# Reshaping a nanobody against a Cuscuta PsbP-domain protein

The starting design is a nanobody that rests its three CDR loops and part of its framework against a PsbP C-terminal domain-containing protein from Cuscuta, mostly on the target's loops. All structures and outcomes here are computed, and none comes from an experiment.

Target sequence: MLSNSLGTVIAKSYGFREYIDTFDGYSFKYPQNWIQVRGAGAEIFFRDPFVLDANLSVEISSPSSSRYQSVEDLGPPEEAGKRALQQCLREFMSTRLGVRRESRILSTTSRMADDGRLYYQVEVNLKSYANNNELAIMPQDRVASLEWDRRYLSVFGVGNNRLYELRIQCPENVFSEVESGIHEVMNSFRVNTVAV

Starting binder: QVQLQESGGGLVQAGGSLRLSCAASGQTFKNWLVGWFRQAPGKEREFVALIDTRDGSTYYADSVQGRFTISRDNAETTVYLQMNSLKPEDTAVYYCAARDLSLGQVAPIVLYWGQGTQVTVSS

Modelled complex:
Amino acid sequence: MLSNSLGTVIAKSYGFREYIDTFDGYSFKYPQNWIQVRGAGAEIFFRDPFVLDANLSVEISSPSSSRYQSVEDLGPPEEAGKRALQQCLREFMSTRLGVRRESRILSTTSRMADDGRLYYQVEVNLKSYANNNELAIMPQDRVASLEWDRRYLSVFGVGNNRLYELRIQCPENVFSEVESGIHEVMNSFRVNTVAV
Amino acid sequence: QVQLQESGGGLVQAGGSLRLSCAASGQTFKNWLVGWFRQAPGKEREFVALIDTRDGSTYYADSVQGRFTISRDNAETTVYLQMNSLKPEDTAVYYCAARDLSLGQVAPIVLYWGQGTQVTVSS
């Protein structure tokens, strides 16, 4: 049967590979079928081969501006949620006429990992609407329509006096089918001590 | 419903080459993602190569980088996988998979799979 209508290549249980960065001091597992895209800036970037807005990256605070001792330096998990939401809003600003964005924080939690470090986990939603009739002259003839609807998930951790963020993006229309795999990626994120 | 047909599999000695083809019945791959996957007996299906026909961007698994090339014909009716310097560990059933990108990001994602073609590399 040809109807694999979602997700044989999406982050559902075909296995994981491990990525380890001993220089910057972090590691995570990612779905075996995801591909690394080089040249998407200087950071690590992986994505699903067929779902372009299902991807992950890692951000690390600058050493010159960082003196983090614990993820709790961000405040409670709710404040990390606000930080992640604000970052999404800045990254996806649009100057195009008629674009409207809606956002909400979906979840803010913390976990103690087996390495003894505290991590914050955050989920936010961002929707983008735009007019789908650009030829209409009168405002009442323009109809706003949903262009995309995405979930952004972050894991924050602290080590080496720096703040680390594993950032994951996924379209909402596939999230329910890949949620357990995405959460496995999040739960695997570790900040590792770097030798001085 | 789109049906994909692979062809070009067979038996080849290590170091040899094969060219696989994937075509959609009655349609082009304009504005599609088209990829190749493979599955050896007792193993999980793994990614091999992908082409985005909108701009011609290509992506490869590390295990085939430099040996395999994904491409398309000028009419965009067929996507090819040129496999050079074949090794016994390349032995697998190779599947074509494709997604139509013209349907927008909020539409359900539908991924079409071919039936697969056997590639056997003897040592």

Numbering runs sequentially along each chain and follows no antibody scheme.

Binder residues L33, F37, L50, A97, R99 and L111 surround target F50. Nearby, binder F47 and Y59 cover target I35, and binder E44 meets target Y14. In CDR3, V106 lies against target L146 and W148, while I109 touches target V51 and V174.

## 1. L50→D

Would L50→D in CDR2 hurt how this binder sticks to the target? Yes, it is predicted to hurt badly.

The leucine rests on target P49 and F50, whereas the aspartate variant finds no reliable binding position. Burying a charge against these nonpolar rings is probably too costly.

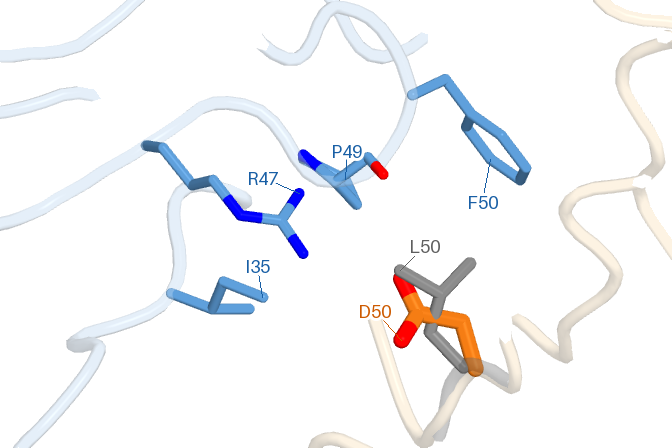
L50→D laid onto the earlier pose near target P49 and F50, with the old side chain gray, the new one orange and target residues blue. Only one of the repeated predictions is pictured each time, with dashes for its possible hydrogen bonds; the description keeps to bonds found in a majority of the models.

## 2. I109→L

Would the I109→L variant loosen the binder's grip? Yes, binding is expected to weaken.

This CDR3 residue keeps target V174 but trades V51 for I10. Binder L101 gains target L52, while binder V106 loses target W148. Both side chains are equally large and greasy, so isoleucine's shape seems to matter.

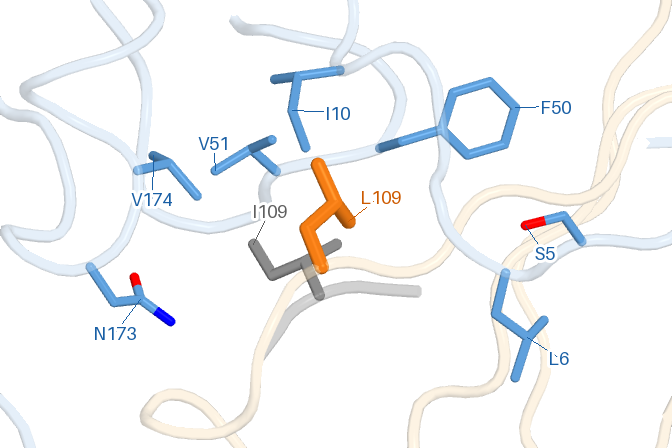
I109→L beside target I10, V51 and V174.

## 3. L33→W, V34→L, I109→V

Would L33→W, V34→L and I109→V make binding worse or better? Far worse, the prediction says.

In CDR1, L33 touches target F50 and L52, and V34 only grazes F50. The variant cannot be placed with confidence. Tryptophan may crowd the site, or valine may fall short of target V51 and V174, but the effects cannot be separated.

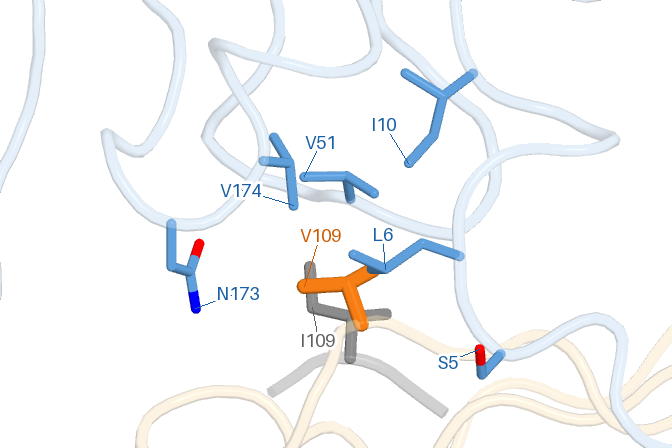
I109→V laid onto the earlier pose near target V51 and V174.

## 4. L33→S, L50→Q, Y59→F

Is a variant with L33→S, L50→Q and Y59→F one you would regret ordering? Probably, since predicted binding gets much worse.

No dependable pose emerges. Two leucines around target F50 turn polar, which plausibly strips away its hydrophobic cover. Binder Y59, which lies on target I35 and V37, also loses its hydroxyl, with unknown effect.

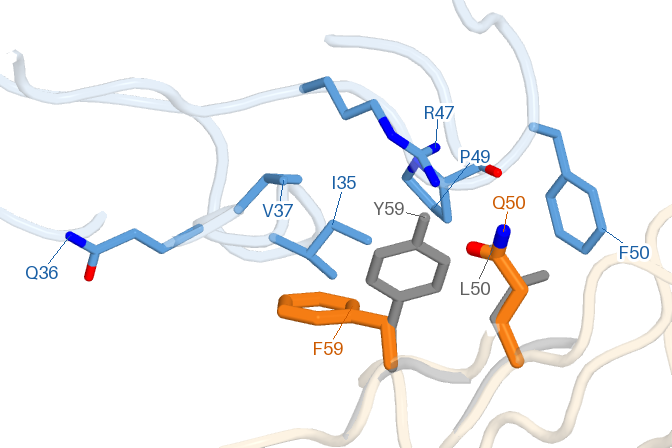
L50→Q and Y59→F laid onto the earlier pose near target I35, V37, P49 and F50.

## 5. A97→H

Should you worry that A97→H might wreck binding? Yes, it is predicted to worsen sharply.

This small CDR3 residue sits against target F50, and the histidine variant has no convincing placement. A rigid, partly polar ring may not suit the space. The starting design remains the best so far.

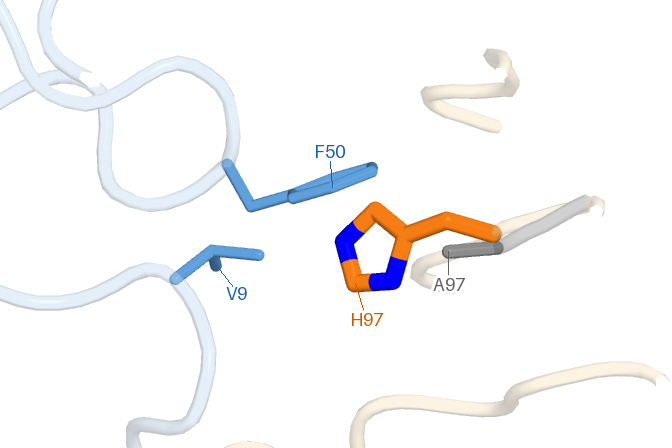
A97→H laid onto the earlier pose near target V9 and F50.

## 6. Q105→E

Would Q105→E in CDR3 hurt how the binder sticks? No, it is actually predicted to help.

Glutamine makes a backbone hydrogen bond to target N173. Glutamate forms a salt bridge with target R150 and lies against W148 and D53. That attraction apparently outweighs the like charge of D53 and a lost contact between binder Y59 and target V37. This becomes the best design so far.

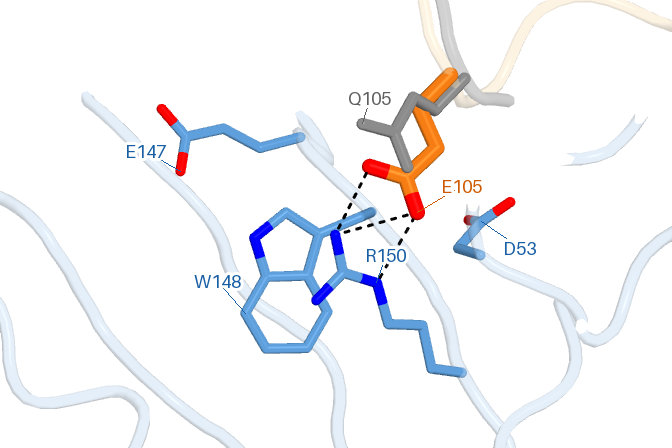
Q105→E among target D53, W148 and R150.

## 7. A97→L

Would the A97→L variant weaken the grip? No, modelled binding holds about steady.

Leucine touches target F50 as alanine does, and binder Y59 regains target V37. A larger side chain fits, so histidine's trouble probably lies in shape or polarity. The substitution is not kept here.

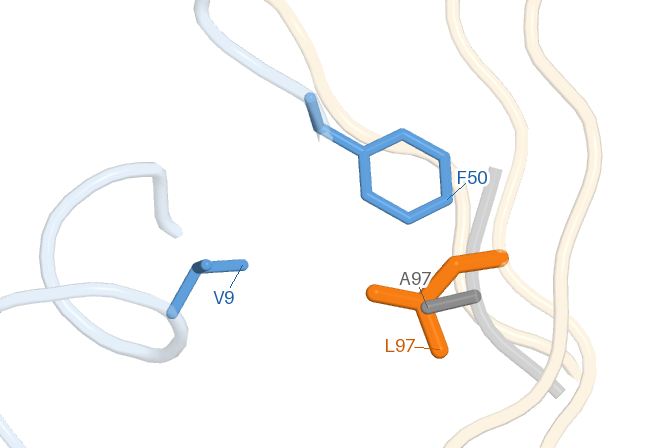
A97→L beside target V9 and F50.

## 8. L50→M, V110→I, L111→F

Would L50→M, V110→I and L111→F make the binder worse or better? Much worse, by prediction.

Binder L50 and L111 both contact target F50, while V110 in CDR3 just brushes target S5 and G7. The variant has no trustworthy pose, so contacts cannot explain why these conservative substitutions cost so much.

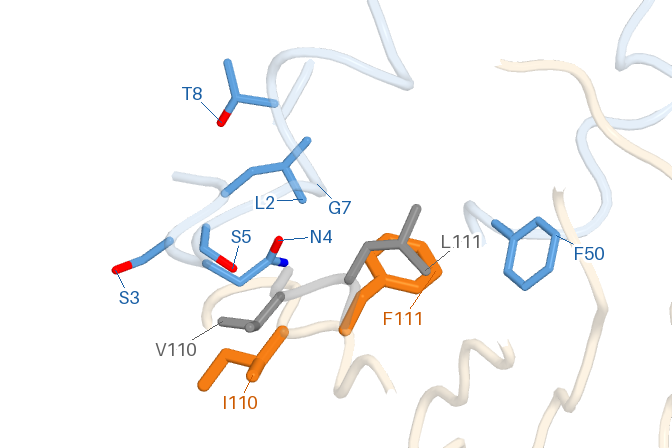
L111→F and V110→I near target S5, G7, T8 and F50.

## 9. L50→M, A97→L, L111→F

Would you regret ordering L50→M with A97→L and L111→F? No, predicted binding improves.

Binder M50 keeps target P49 and F50, and L97 stays on F50. Binder F111 holds that ring too while reaching target T8, V9 and I10. Binder F47 joins the packing around target F50 as R99 leaves it.

Compared with variant 8, this one has L97 and retains V110, hinting that L97 helps the other two substitutions fit. All three are carried forward alongside E105.

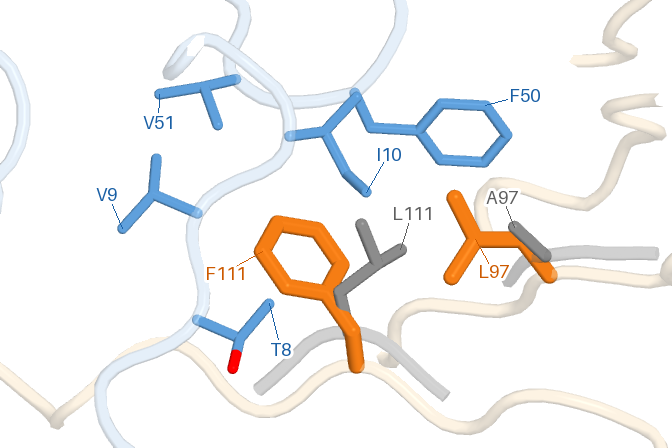
L111→F and A97→L near target T8, V9, I10 and F50.

## 10. V34→A, A107→E, I109→T

Is there reason to fear V34→A, A107→E and I109→T together? Yes, computed binding falls steeply.

The binder adopts a different pose, though position 34 still only grazes target F50. In CDR3, position 107 gives up its backbone hydrogen bond to target N173 for contact with L52 and a salt bridge with R150, close to the negative D53. Binder T109 keeps target V51 and hydrogen-bonds to the L52 backbone but loses V174. The new polar contacts seem a poor exchange.

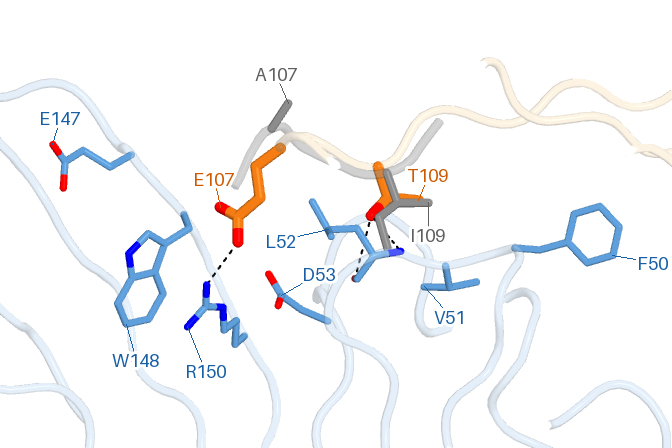
I109→T and A107→E near target V51, L52, D53 and R150, with the old binder laid onto the new pose.

## 11. L33→V, L97→Y, I109→N

Would L33→V, L97→Y and I109→N hurt how the binder sticks? Yes, a large loss is predicted.

No reliable pose remains. Valine may leave a gap by target F50 and L52, tyrosine may crowd F50, and asparagine is a polar partner for target V51 and V174. Any of these could be responsible.

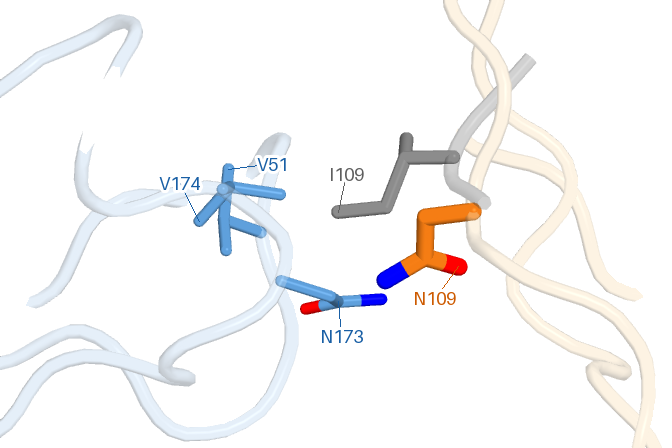
I109→N near target V51, N173 and V174.

## 12. V110→I

Would the V110→I variant hurt the grip? No, binding is expected to stay about level.

In the best design so far, V110 touches target L6, whereas isoleucine merely skims target N4. This contact appears to matter little, and valine stays.

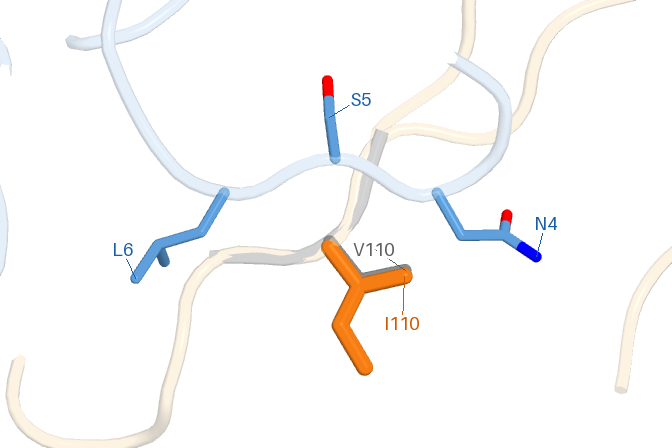
V110→I beside target N4, S5 and L6.

## 13. D52→T, Y59→M, I109→T

Would D52→T and Y59→M in CDR2, plus I109→T, leave binding worse or better? Far worse, as modelled.

The pose shifts. Binder position 52 loses its faint contact with target L52, position 59 trades target V37 for N33, and F47 lets go of target N33 and I35. Binder T109 again drops target V174 and bonds to the target's L52 backbone. The echo of variant 10 makes threonine a suspect, though it is never tested alone.

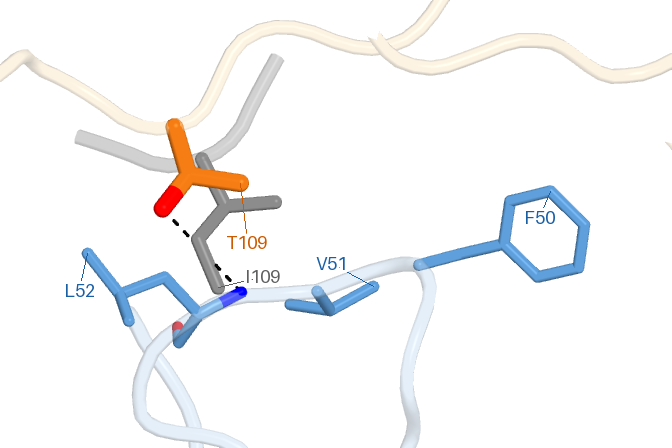
I109→T near target F50, V51 and L52, with the old binder laid onto the new pose.

## 14. L103→G

Is L103→G something you would regret ordering? Not really, as predicted binding is essentially unchanged.

Neither residue at this CDR3 position makes lasting contact with the target. Binder W113 picks up target L2 without evident benefit, and leucine is retained.

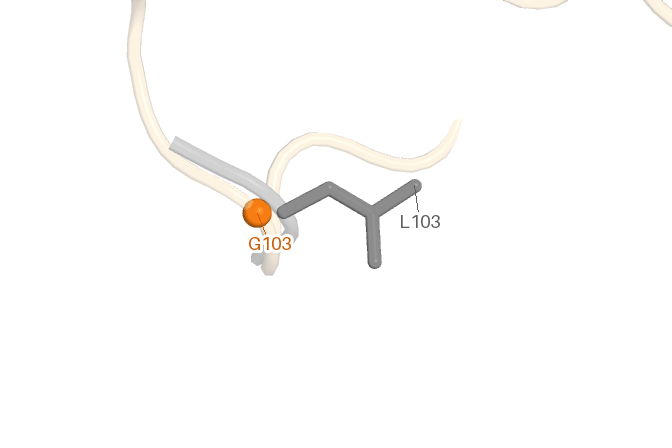
L103→G, with no target residue close enough to draw.

## 15. M50→L, L97→A, V106→T

Should you worry about M50→L, L97→A and V106→T? Yes, binding is predicted to suffer greatly.

The variant cannot be placed reliably. Threonine brings a hydroxyl to where valine meets the hydrophobic target residues L146 and W148. The reversions beside target F50 also leave binder F111 without L97, as in variant 8. Either could explain the loss.

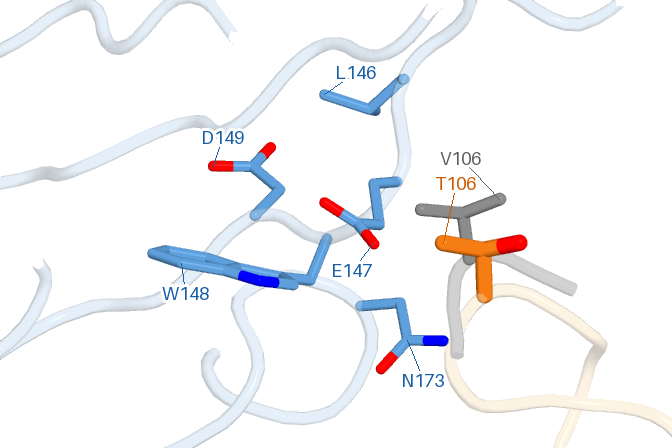
V106→T near target L146 and W148.

## 16. E105→L, V110→T, F111→L

Would E105→L, V110→T and F111→L hurt how the binder sticks? Yes, weaker binding is predicted.

Binder L105 keeps target W148 and N173 but cannot form the R150 salt bridge. Binder T110 loses target L6, and L111 touches target G7 and I10 while giving up T8, V9 and F50. Lost charge pairing and lost packing may both contribute.

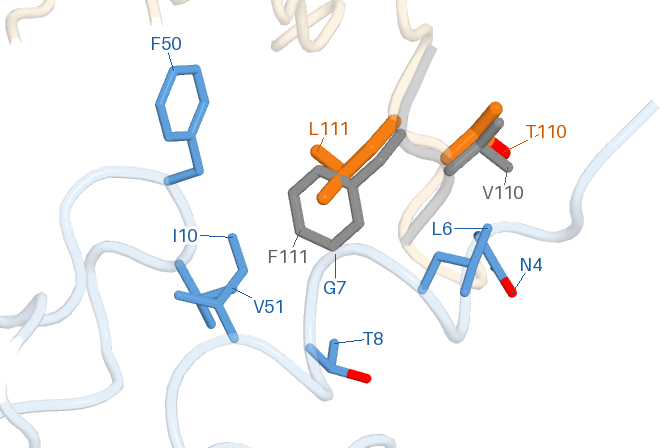
F111→L and V110→T near target L6, G7, T8, I10 and F50.

## The final design

The best design overall is variant 9, carrying L50→M, A97→L, Q105→E and L111→F. It is predicted to bind far better than the start, with a confidently modelled interface.

Final binder: QVQLQESGGGLVQAGGSLRLSCAASGQTFKNWLVGWFRQAPGKEREFVAMIDTRDGSTYYADSVQGRFTISRDNAETTVYLQMNSLKPEDTAVYYCLARDLSLGEVAPIVFYWGQGTQVTVSS

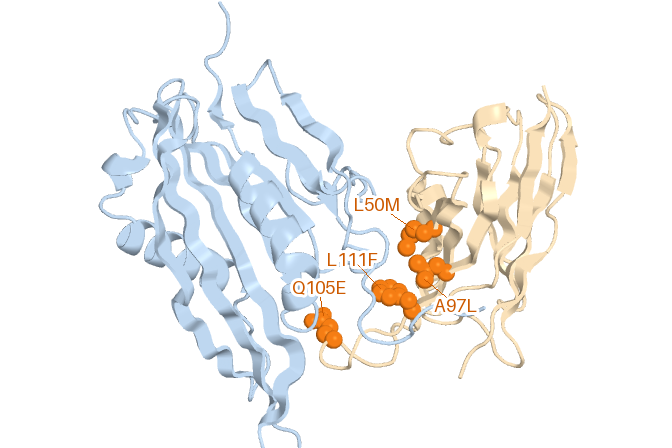
The final complex, with the target pale blue, the binder pale orange and the substituted side chains as orange spheres.

## What this target wants

The predictions favor a hydrophobic enclosure for target F50, built from binder L33, F37, F47, M50, L97 and F111, with F111 also reaching target T8 to I10. The gain from M50, L97 and F111 belongs to them as a set. Elsewhere in CDR3, the preferred design has glutamate at 105 facing target R150, valine at 106 on target L146 and W148, and isoleucine at 109 on target V51 and V174. Backbone hydrogen bonds link positions 105 and 107 to target N173.

The predictions argue against aspartate at binder position 50, histidine at 97 and even leucine at 109. Polar residues at 33, 106 and 109 also look risky, though they appear only in combinations. Positions 103 and 110 tolerate the single substitutions tried. A new salt bridge or hydrogen bond seems worthwhile only when the pose and its hydrophobic core survive.